Side-chain swaps in a minibinder against ribonuclease VapC

The target is ribonuclease VapC from an Armatimonadota bacterium.

Target sequence: MSEVPPPSPICVDASVVAAILMPDPLSEAATRAWQSWLAGGRILVAPVHYAAEAVSAIRRWALFGQVSVEEETAALTDLLTRIFPLVEVPAHNPETWHRACVLARRELRRAGVYDTLYLAVAEEMGAEFWTGDQNLERALTADGRPLPPWIHILTP

Starting binder sequence: DEEARFARVARRIRRLADFLSILARLMDRARDRGDEGRFRKYAAAYNDTREEFRRYLRRLRRLEERR

Predicted structure:
């Protein structure tokens, strides 16, 4: 008897997390996607550094005066107490790091491994990767390459 | 600038309500599966979120009283 396969995990990058937390033009789209993934039983995953990148994004919003100290504090509270329990960080085996380096060299060419560690984790987990980062989209589609079907760009 | 502050508080309340709704569903799912570890994690987040939600509701009421 065949069964419906479990839904693939969702790998979220810091831009998606930040969009949920900050008054981003992507905020409504990010919130709807997030709720849909969780309602559908999708496991959310991210690489080990996603939290630091999300904190940095919140800091940049505050640094550039786009949110108040109170709004910054609220976003950090949401990240630490509400996002962290929902996003799982899988083990990063040596193969994970090696794959991230190969992807950086071959696919992005000038990107550091921070972006490609998301891709490596997504590949290992069989996850669909979601990002709001247009710079990453441009790098992935350089030379007219199609965006891989498991990579999704969050739009408003 | 009072309108902007009201709008920010209202958005915060909406966001907290969205988190409460998500966490409640995840708690029910974890309970149904017997996953006590996830249940406790989600319940802790739910309780923290509920406390903050109630505080923001009081803040919104105070802002309405000043209008």
């Amino acid at each position: 008897m065949s069964e419906v396969p479990p839904p693939s995990p969702i790998c979220v990058d810091a831009s998606v997390v930040a969009a949920i937390l900050m008054p981003d033009p992507l905020s409504e789209a990010a919130t709807r996607a997030w709720q849909s993934w969780l309602a559908g039983g999708r496991i959310l995953v991210a690489p080990v550094h996603y939290a630091a990148e999300a904190v940095s994004a919140i800091r940049r919003w505050a640094l550039f005066g786009q949110v108040s100290v109170e709004e910054e504090t609220a976003a950090l509270t949401d990240l630490l107490t509400r996002i962290f329990p929902l996003v799982e960080v899988p083990a990063h085996n040596p193969e994970t790091w090696h794959r991230a380096c190969v992807l950086a060299r071959r696919e992005l060419r000038r990107a550091g491994v921070y972006d490609t560690l998301y891709l490596a984790v997504a590949e290992e987990m069989g996850a669909e990767f979601w990002t709001g980062d247009q710079n990453l989209e441009r790098a992935l589609t350089a030379d007219g390459r199609p965006l891989p079907p498991w990579i999704h760009i969050l739009t408003p | 600038d009072e309108e902007a502050r009201f709008a920010r508080v209202a958005r915060r309340i909406r966001r907290l309500a969205d988190f409460l709704s998500i966490l409640a569903r995840l708690m029910d799912r974890a309970r149904d599966r017997g996953d006590e570890g996830r249940f406790r994690k989600y319940a802790a987040a739910y309780n923290d979120t509920r406390e903050e939600f109630r505080r923001y509701l009081r803040r919104l009421r105070r802002l309405e009283e000043r209008r």

Every structure and every effect on binding described here is a computational prediction, not a measurement.

Variant 1. The first swap, R15->F, is made on the starting binder, which serves as the reference until a variant outperforms it. R15, in the binder's first helix, hydrogen-bonds to the backbone of target I20 and L21. Predicted binding is weaker. The variant cannot be placed reliably on the target, so its contacts are unknown. A phenyl ring has no hydrogen-bond donor to offer backbone carbonyls, which may account for the loss.

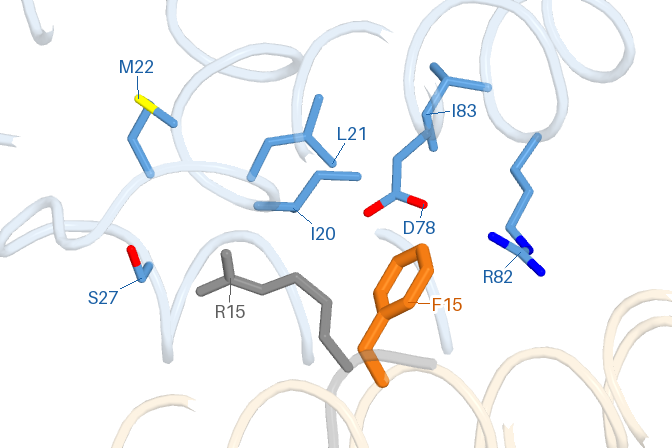
R15->F, with the old side chain in gray, the new one in orange and target residues, including I20, L21 and M22, in blue. In every panel, a dashed line is a polar contact in that particular model; the text goes by what most predictions agree on, which may be fewer bonds.

Variant 2. Y42->L replaces a tyrosine in the binder's second helix that rests against target P85. The swap is predicted to impair binding, and the position of the binder becomes uncertain. Leucine is hydrophobic but shorter, and probably cannot cover this surface as a flat aromatic ring does.

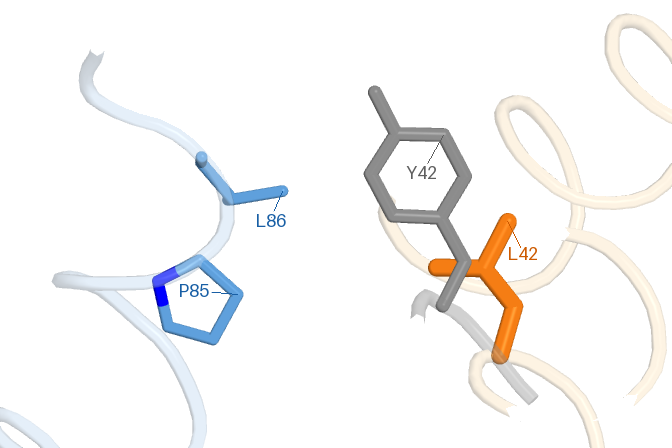
Y42->L, shown with target P85 and L86.

Variant 3. R38->K alters a second-helix residue that forms a salt bridge with target E88. The variant comes out behind in the prediction, with no dependable binding mode. Since the charge is preserved, arginine's longer reach or its broad guanidinium group may be what the bridge requires.

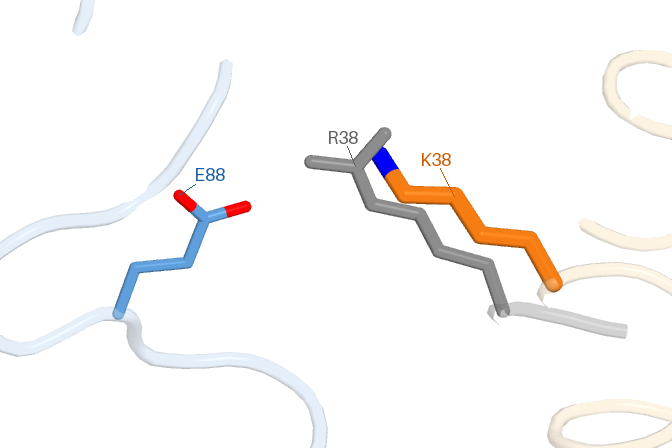
R38->K, shown with target E88.

Variant 4. R12->L and T49->G are made together. Binder R12 lies against target A74 and pairs with D78, although it also sits near the like-charged R82. Binder T49 touches that same arginine and hydrogen-bonds to it. Predicted affinity decreases, and the model settles on no clear arrangement. Both swaps remove polar groups, and glycine may also loosen the second helix, but their effects cannot be separated.

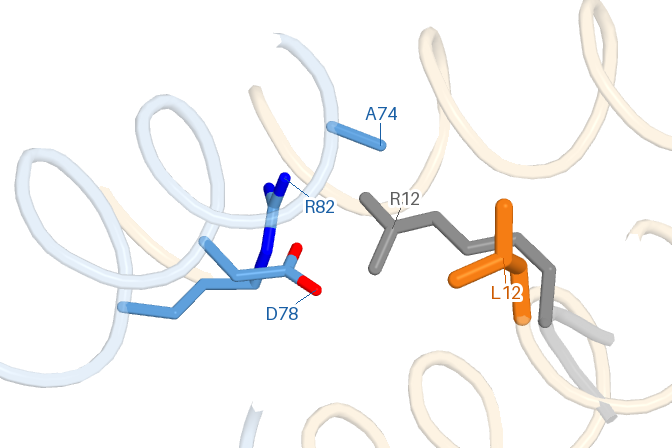
R12->L, shown with target A74, D78 and R82.

Variant 5. R15->M is combined with A45->N. Binder R15 donates hydrogen bonds to the backbone of target I20 and L21, while A45 only grazes target T81 and P85. This variant is predicted to bind worse, and its placement is unreliable. Methionine, like phenylalanine in variant 1, cannot supply those hydrogen bonds, though the asparagine may share the blame.

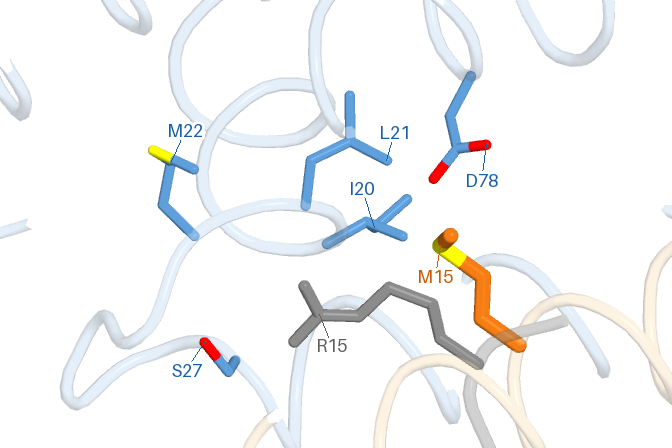
R15->M, shown with target I20, L21, M22, S27 and D78.

Variant 6. R15->K changes the same residue, the binder's link to the backbone of target I20 and L21. Predicted binding is much stronger. K15 keeps hydrogen bonds to both residues, and elsewhere binder K41 gains a salt bridge with target E88. Taken with variants 1 and 5, this suggests that the site wants a positively charged donor. Lysine's compact amine may fit better than guanidinium, although the contacts alone do not explain so large a gain. This variant becomes the reference.

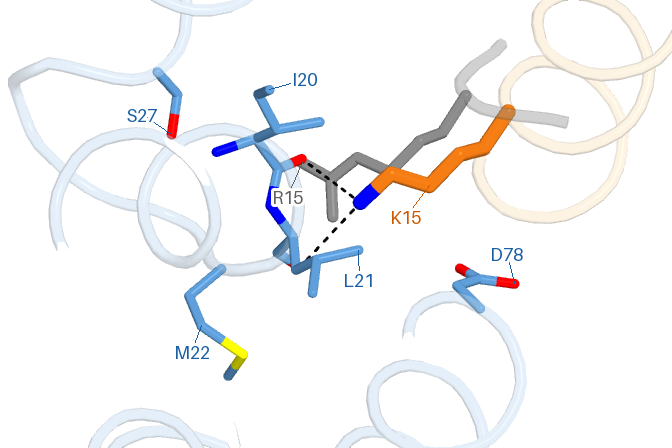
R15->K, shown with target I20, L21, M22, S27 and D78.

Variant 7. F19->L and Y42->Q each replace an aromatic residue of the binder. In the reference, F19 nestles against target D78, R82 and I83, and Y42 now leans on target L86. Predicted affinity decreases sharply, and no trustworthy complex emerges. The loss of broad ring surfaces from both helices is a plausible cause, but the share of each swap is unknown.

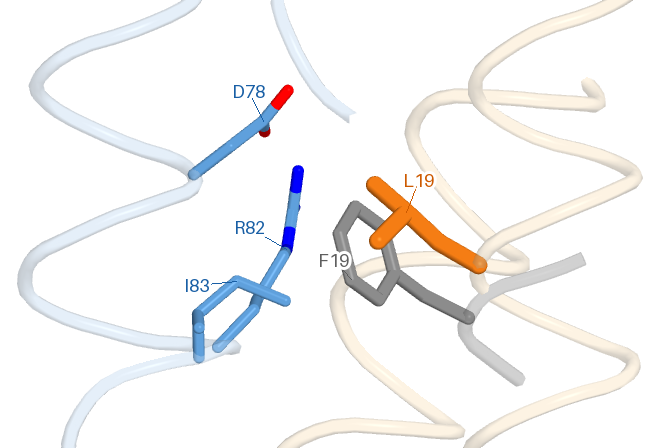
F19->L, shown with target D78, R82 and I83.

Variant 8. Y42->V, alone, changes the binder residue that lies against target L86. The variant comes out far behind in the prediction. V42 makes no lasting contact with the target. Binder K41 also loses its hydrogen bond to the P85 backbone and its bridge to E88, and binder R29 lets go of the backbone of target A39. As with leucine and glutamine here, a smaller side chain seems unable to stand in for the ring, which may help seat its neighbors.

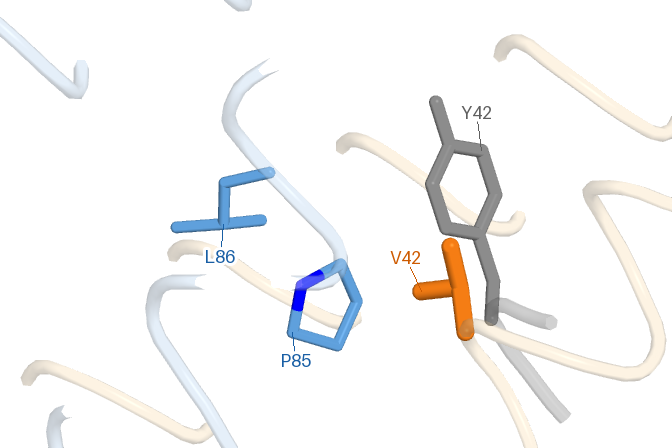
Y42->V, shown with target P85 and L86.

Variant 9. E52->D shortens an acidic residue in the binder's second helix that is paired with target R82. The swap is predicted to improve binding. D52 retains the salt bridge, and no other contact changes appreciably. The shorter, less flexible side chain may hold its carboxylate in place at a lower entropic cost. The swap is carried into the reference alongside K15.

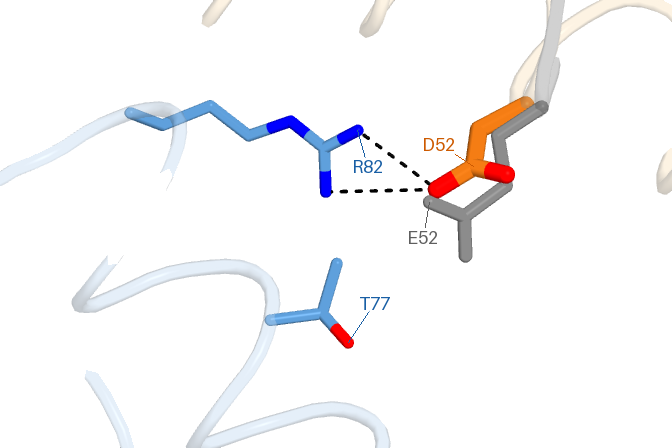
E52->D, shown with target T77 and R82.

Variant 10. L23->E is paired with R38->K. Binder L23, in the first helix, brushes target L86, and binder R38 bridges to target E88. Predicted binding is much weaker. E23 only skims target R82, and K38 has no stable partner. Binder L26 picks up a contact with L86, but Y42 loses its own, and K41 no longer lies against P85 or pairs with E88. R38->K was already unfavorable alone in variant 3, and a carboxylate near the hydrophobic L86 may add to the cost.

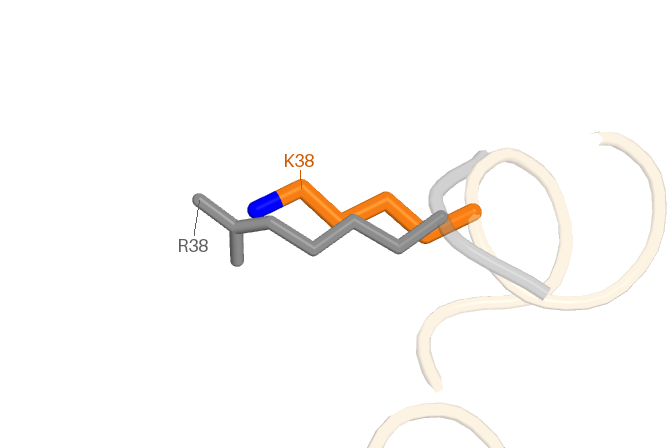
R38->K, with the old binder laid onto the new pose and no target residue near enough to be drawn.

Variant 11. D52->G and R59->K affect salt bridges made by the binder's second helix, from D52 to target R82 and from R59 to target E70. The pair is predicted to impair binding. Neither new residue holds on to the target, although binder R12 gains contact with A74 and binder L16 with R82. Losing the bridges probably outweighs these additions, and either swap could be responsible.

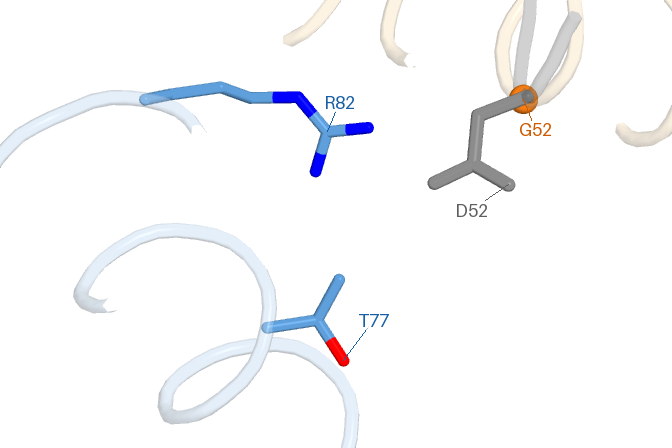
D52->G, shown with target T77 and R82.

Variant 12. L23->F and R29->A both fall in the binder's first helix. L23 makes only glancing contact with target L86, while R29 hydrogen-bonds to the backbone of target L38 and A39. Predicted affinity increases. F23 lies against both R82 and L86, whereas A29 stays clear of the target. Binder I22 gains contact with L86 and A45 with P85, while Y42 slips off L86. The larger ring plausibly fills space that leucine left open, enough to offset the lost hydrogen bonds, but neither swap is tested alone. Both enter the reference.

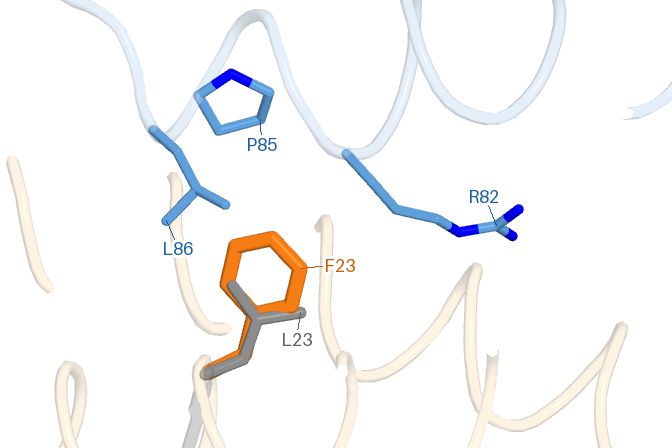
L23->F, shown with target R82, P85 and L86.

Variant 13. L26->A is combined with R50->L. Binder L26, in the first helix, is at the margin of target L86, and R50, in the second, has no persistent contact. The variant is predicted to bind better. A26 sits against target L38, and L50 remains out of contact. Along the first helix, R11 gains a salt bridge with target E71, D18 meets T31 and I22 meets W34. A smaller residue at position 26 may let this helix settle closer, though an indirect effect of L50 cannot be excluded. Both swaps are carried forward.

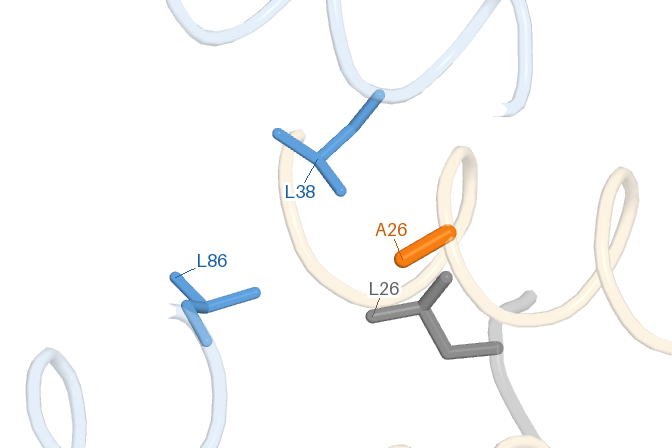
L26->A, shown with target L38 and L86.

Variant 14. D18->Q and A45->G change binder residues that touch target T31 and P85, respectively. Predicted binding is essentially unchanged. Q18 still touches T31, while G45 loses contact with the target. Unless the two effects cancel, neither the charge at position 18 nor the methyl group at position 45 appears to matter much. The reference stays as it is.

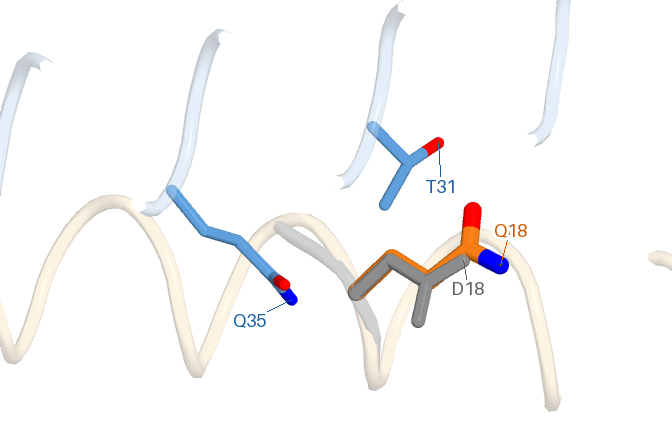
D18->Q, shown with target T31 and Q35.

Variant 15. G37->V adds a side chain in the binder's second helix, at a position with no regular target contact. The prediction puts the variant about level with the reference. V37 does not engage the target either, which probably explains the indifference. The swap is not kept.

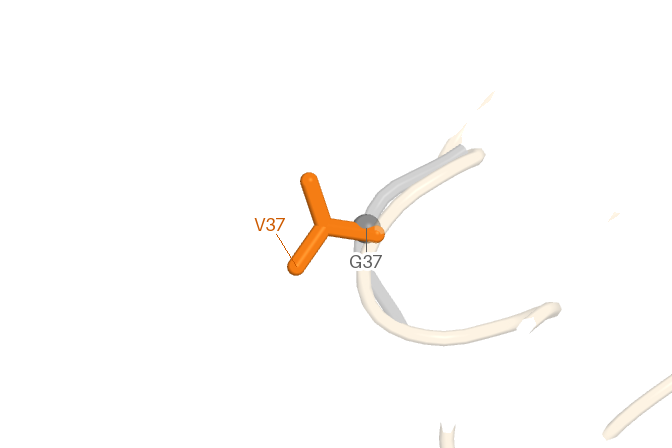
G37->V, with no target residue near enough to be drawn.

Variant 16. R66->M replaces an arginine near the binder's C-terminus that has no settled partner on the target. Predicted affinity hardly moves. M66 is likewise out of contact, so the charge here seems to contribute little. The reference is retained.

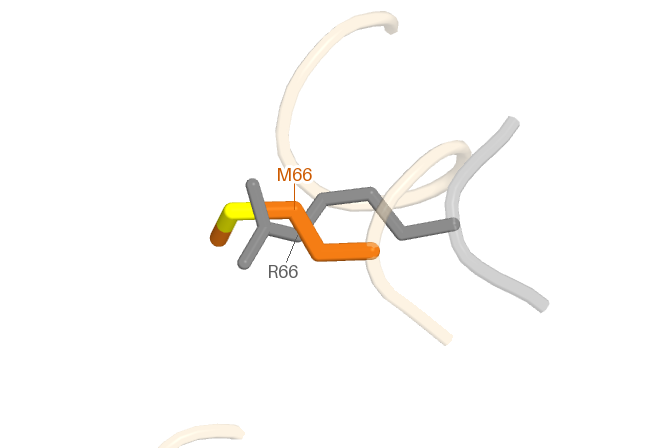
R66->M, with no target residue near enough to be drawn.

Variant 17. A7->G and R12->V lie early in the binder's first helix. A7 is clear of the target, while R12 touches A74, pairs with D78 and sits near the like-charged R82. The variant is predicted to bind about as well as the reference. G7 stays clear, and V12 keeps only the A74 contact. Binder R8, L16 and F19 gain contacts with target S68, R82 and L21, respectively. These gains and relief from charge repulsion may balance the lost bridge. The result also hints that T49->G mattered in variant 4, though the background and the residue at position 12 differ. Neither swap is kept.

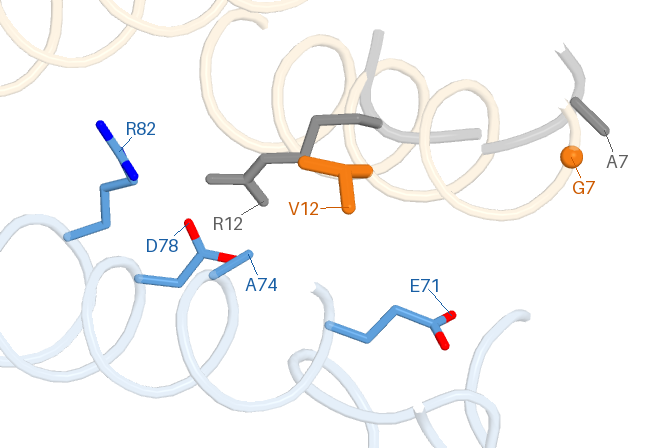
R12->V and A7->G, shown with target E71, A74, D78 and R82.

Variant 18. K41->Y and D52->K both alter the binder's second helix. K41 lies against target P85, hydrogen-bonds to its backbone and pairs with E88, while D52 pairs with target R82. Predicted binding is weaker. Y41 keeps the side-chain contact with P85 but neither polar interaction, and K52 brings a positive charge close to R82. Both changes look unfavorable, and the loss cannot be assigned to one.

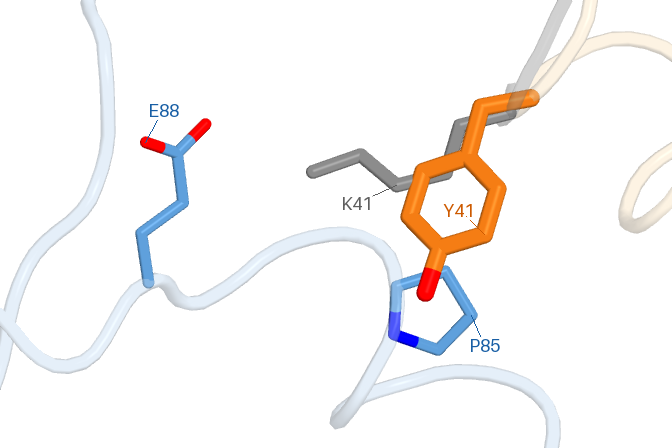
K41->Y, shown with target P85 and E88.

Variant 19. R8->I replaces a first-helix arginine that forms a salt bridge with target E70. Predicted affinity stays about the same. I8 makes only slight contact with target E71, and the bridge is gone. An exposed ion pair at the edge of the interface probably adds little. The swap is not adopted.

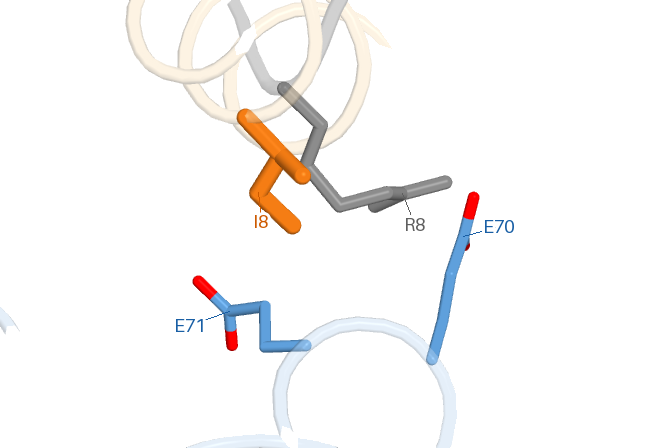
R8->I, shown with target E70 and E71.

The best design overall is variant 13, which carries R15->K, L23->F, L26->A, R29->A, R50->L and E52->D. It is predicted to bind much more strongly than the starting binder, and its interface is modelled with confidence.

Final binder sequence: DEEARFARVARRIRKLADFLSIFARAMDAARDRGDEGRFRKYAAAYNDTLEDFRRYLRRLRRLEERR

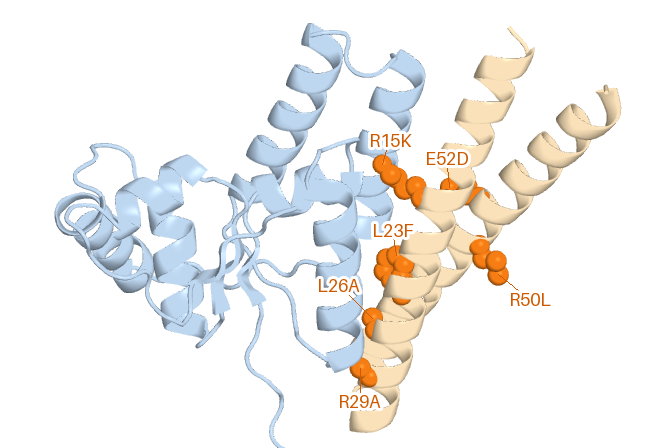
The whole final complex, with the target in pale blue, the binder in pale orange and the side chains that differ from the start as orange spheres.

The predictions favor a binder that covers the target's surface around R82, I83, L86 and L38 with nonpolar side chains. In the final model, binder F19 and F23 lie against R82 and, respectively, I83 and L86, and Y42 is again in contact with L86. Binder I22 reaches W34, Q35, L38 and L86, with a small alanine at position 26 beside L38. The case for an aromatic ring is clearest at position 42, where swaps were tested alone. The preferences at positions 19, 23 and 26 rest on paired swaps.

Around this core, the predictions favor well-placed polar groups. Lysine at binder position 15, which hydrogen-bonds to the target's L21 backbone in the final model, gives the largest predicted gain. Arginine at position 38 and lysine at position 41 suit target E88, with K41 also bonding to the P85 backbone. Target R82 is best met by aspartate at position 52, accompanied in the final model by binder D48 and T49.

The changes to avoid, by these predictions, are a nonpolar residue at binder position 15, a smaller nonaromatic residue at 42 and lysine at 38. With less certainty, the same goes for an acid at 23 and for losing the negative charge at 52. Positions 8, 37 and 66, and in paired swaps 7, 12, 18 and 45, accept the neutral-scoring replacements described above with no clear gain or loss in predicted binding.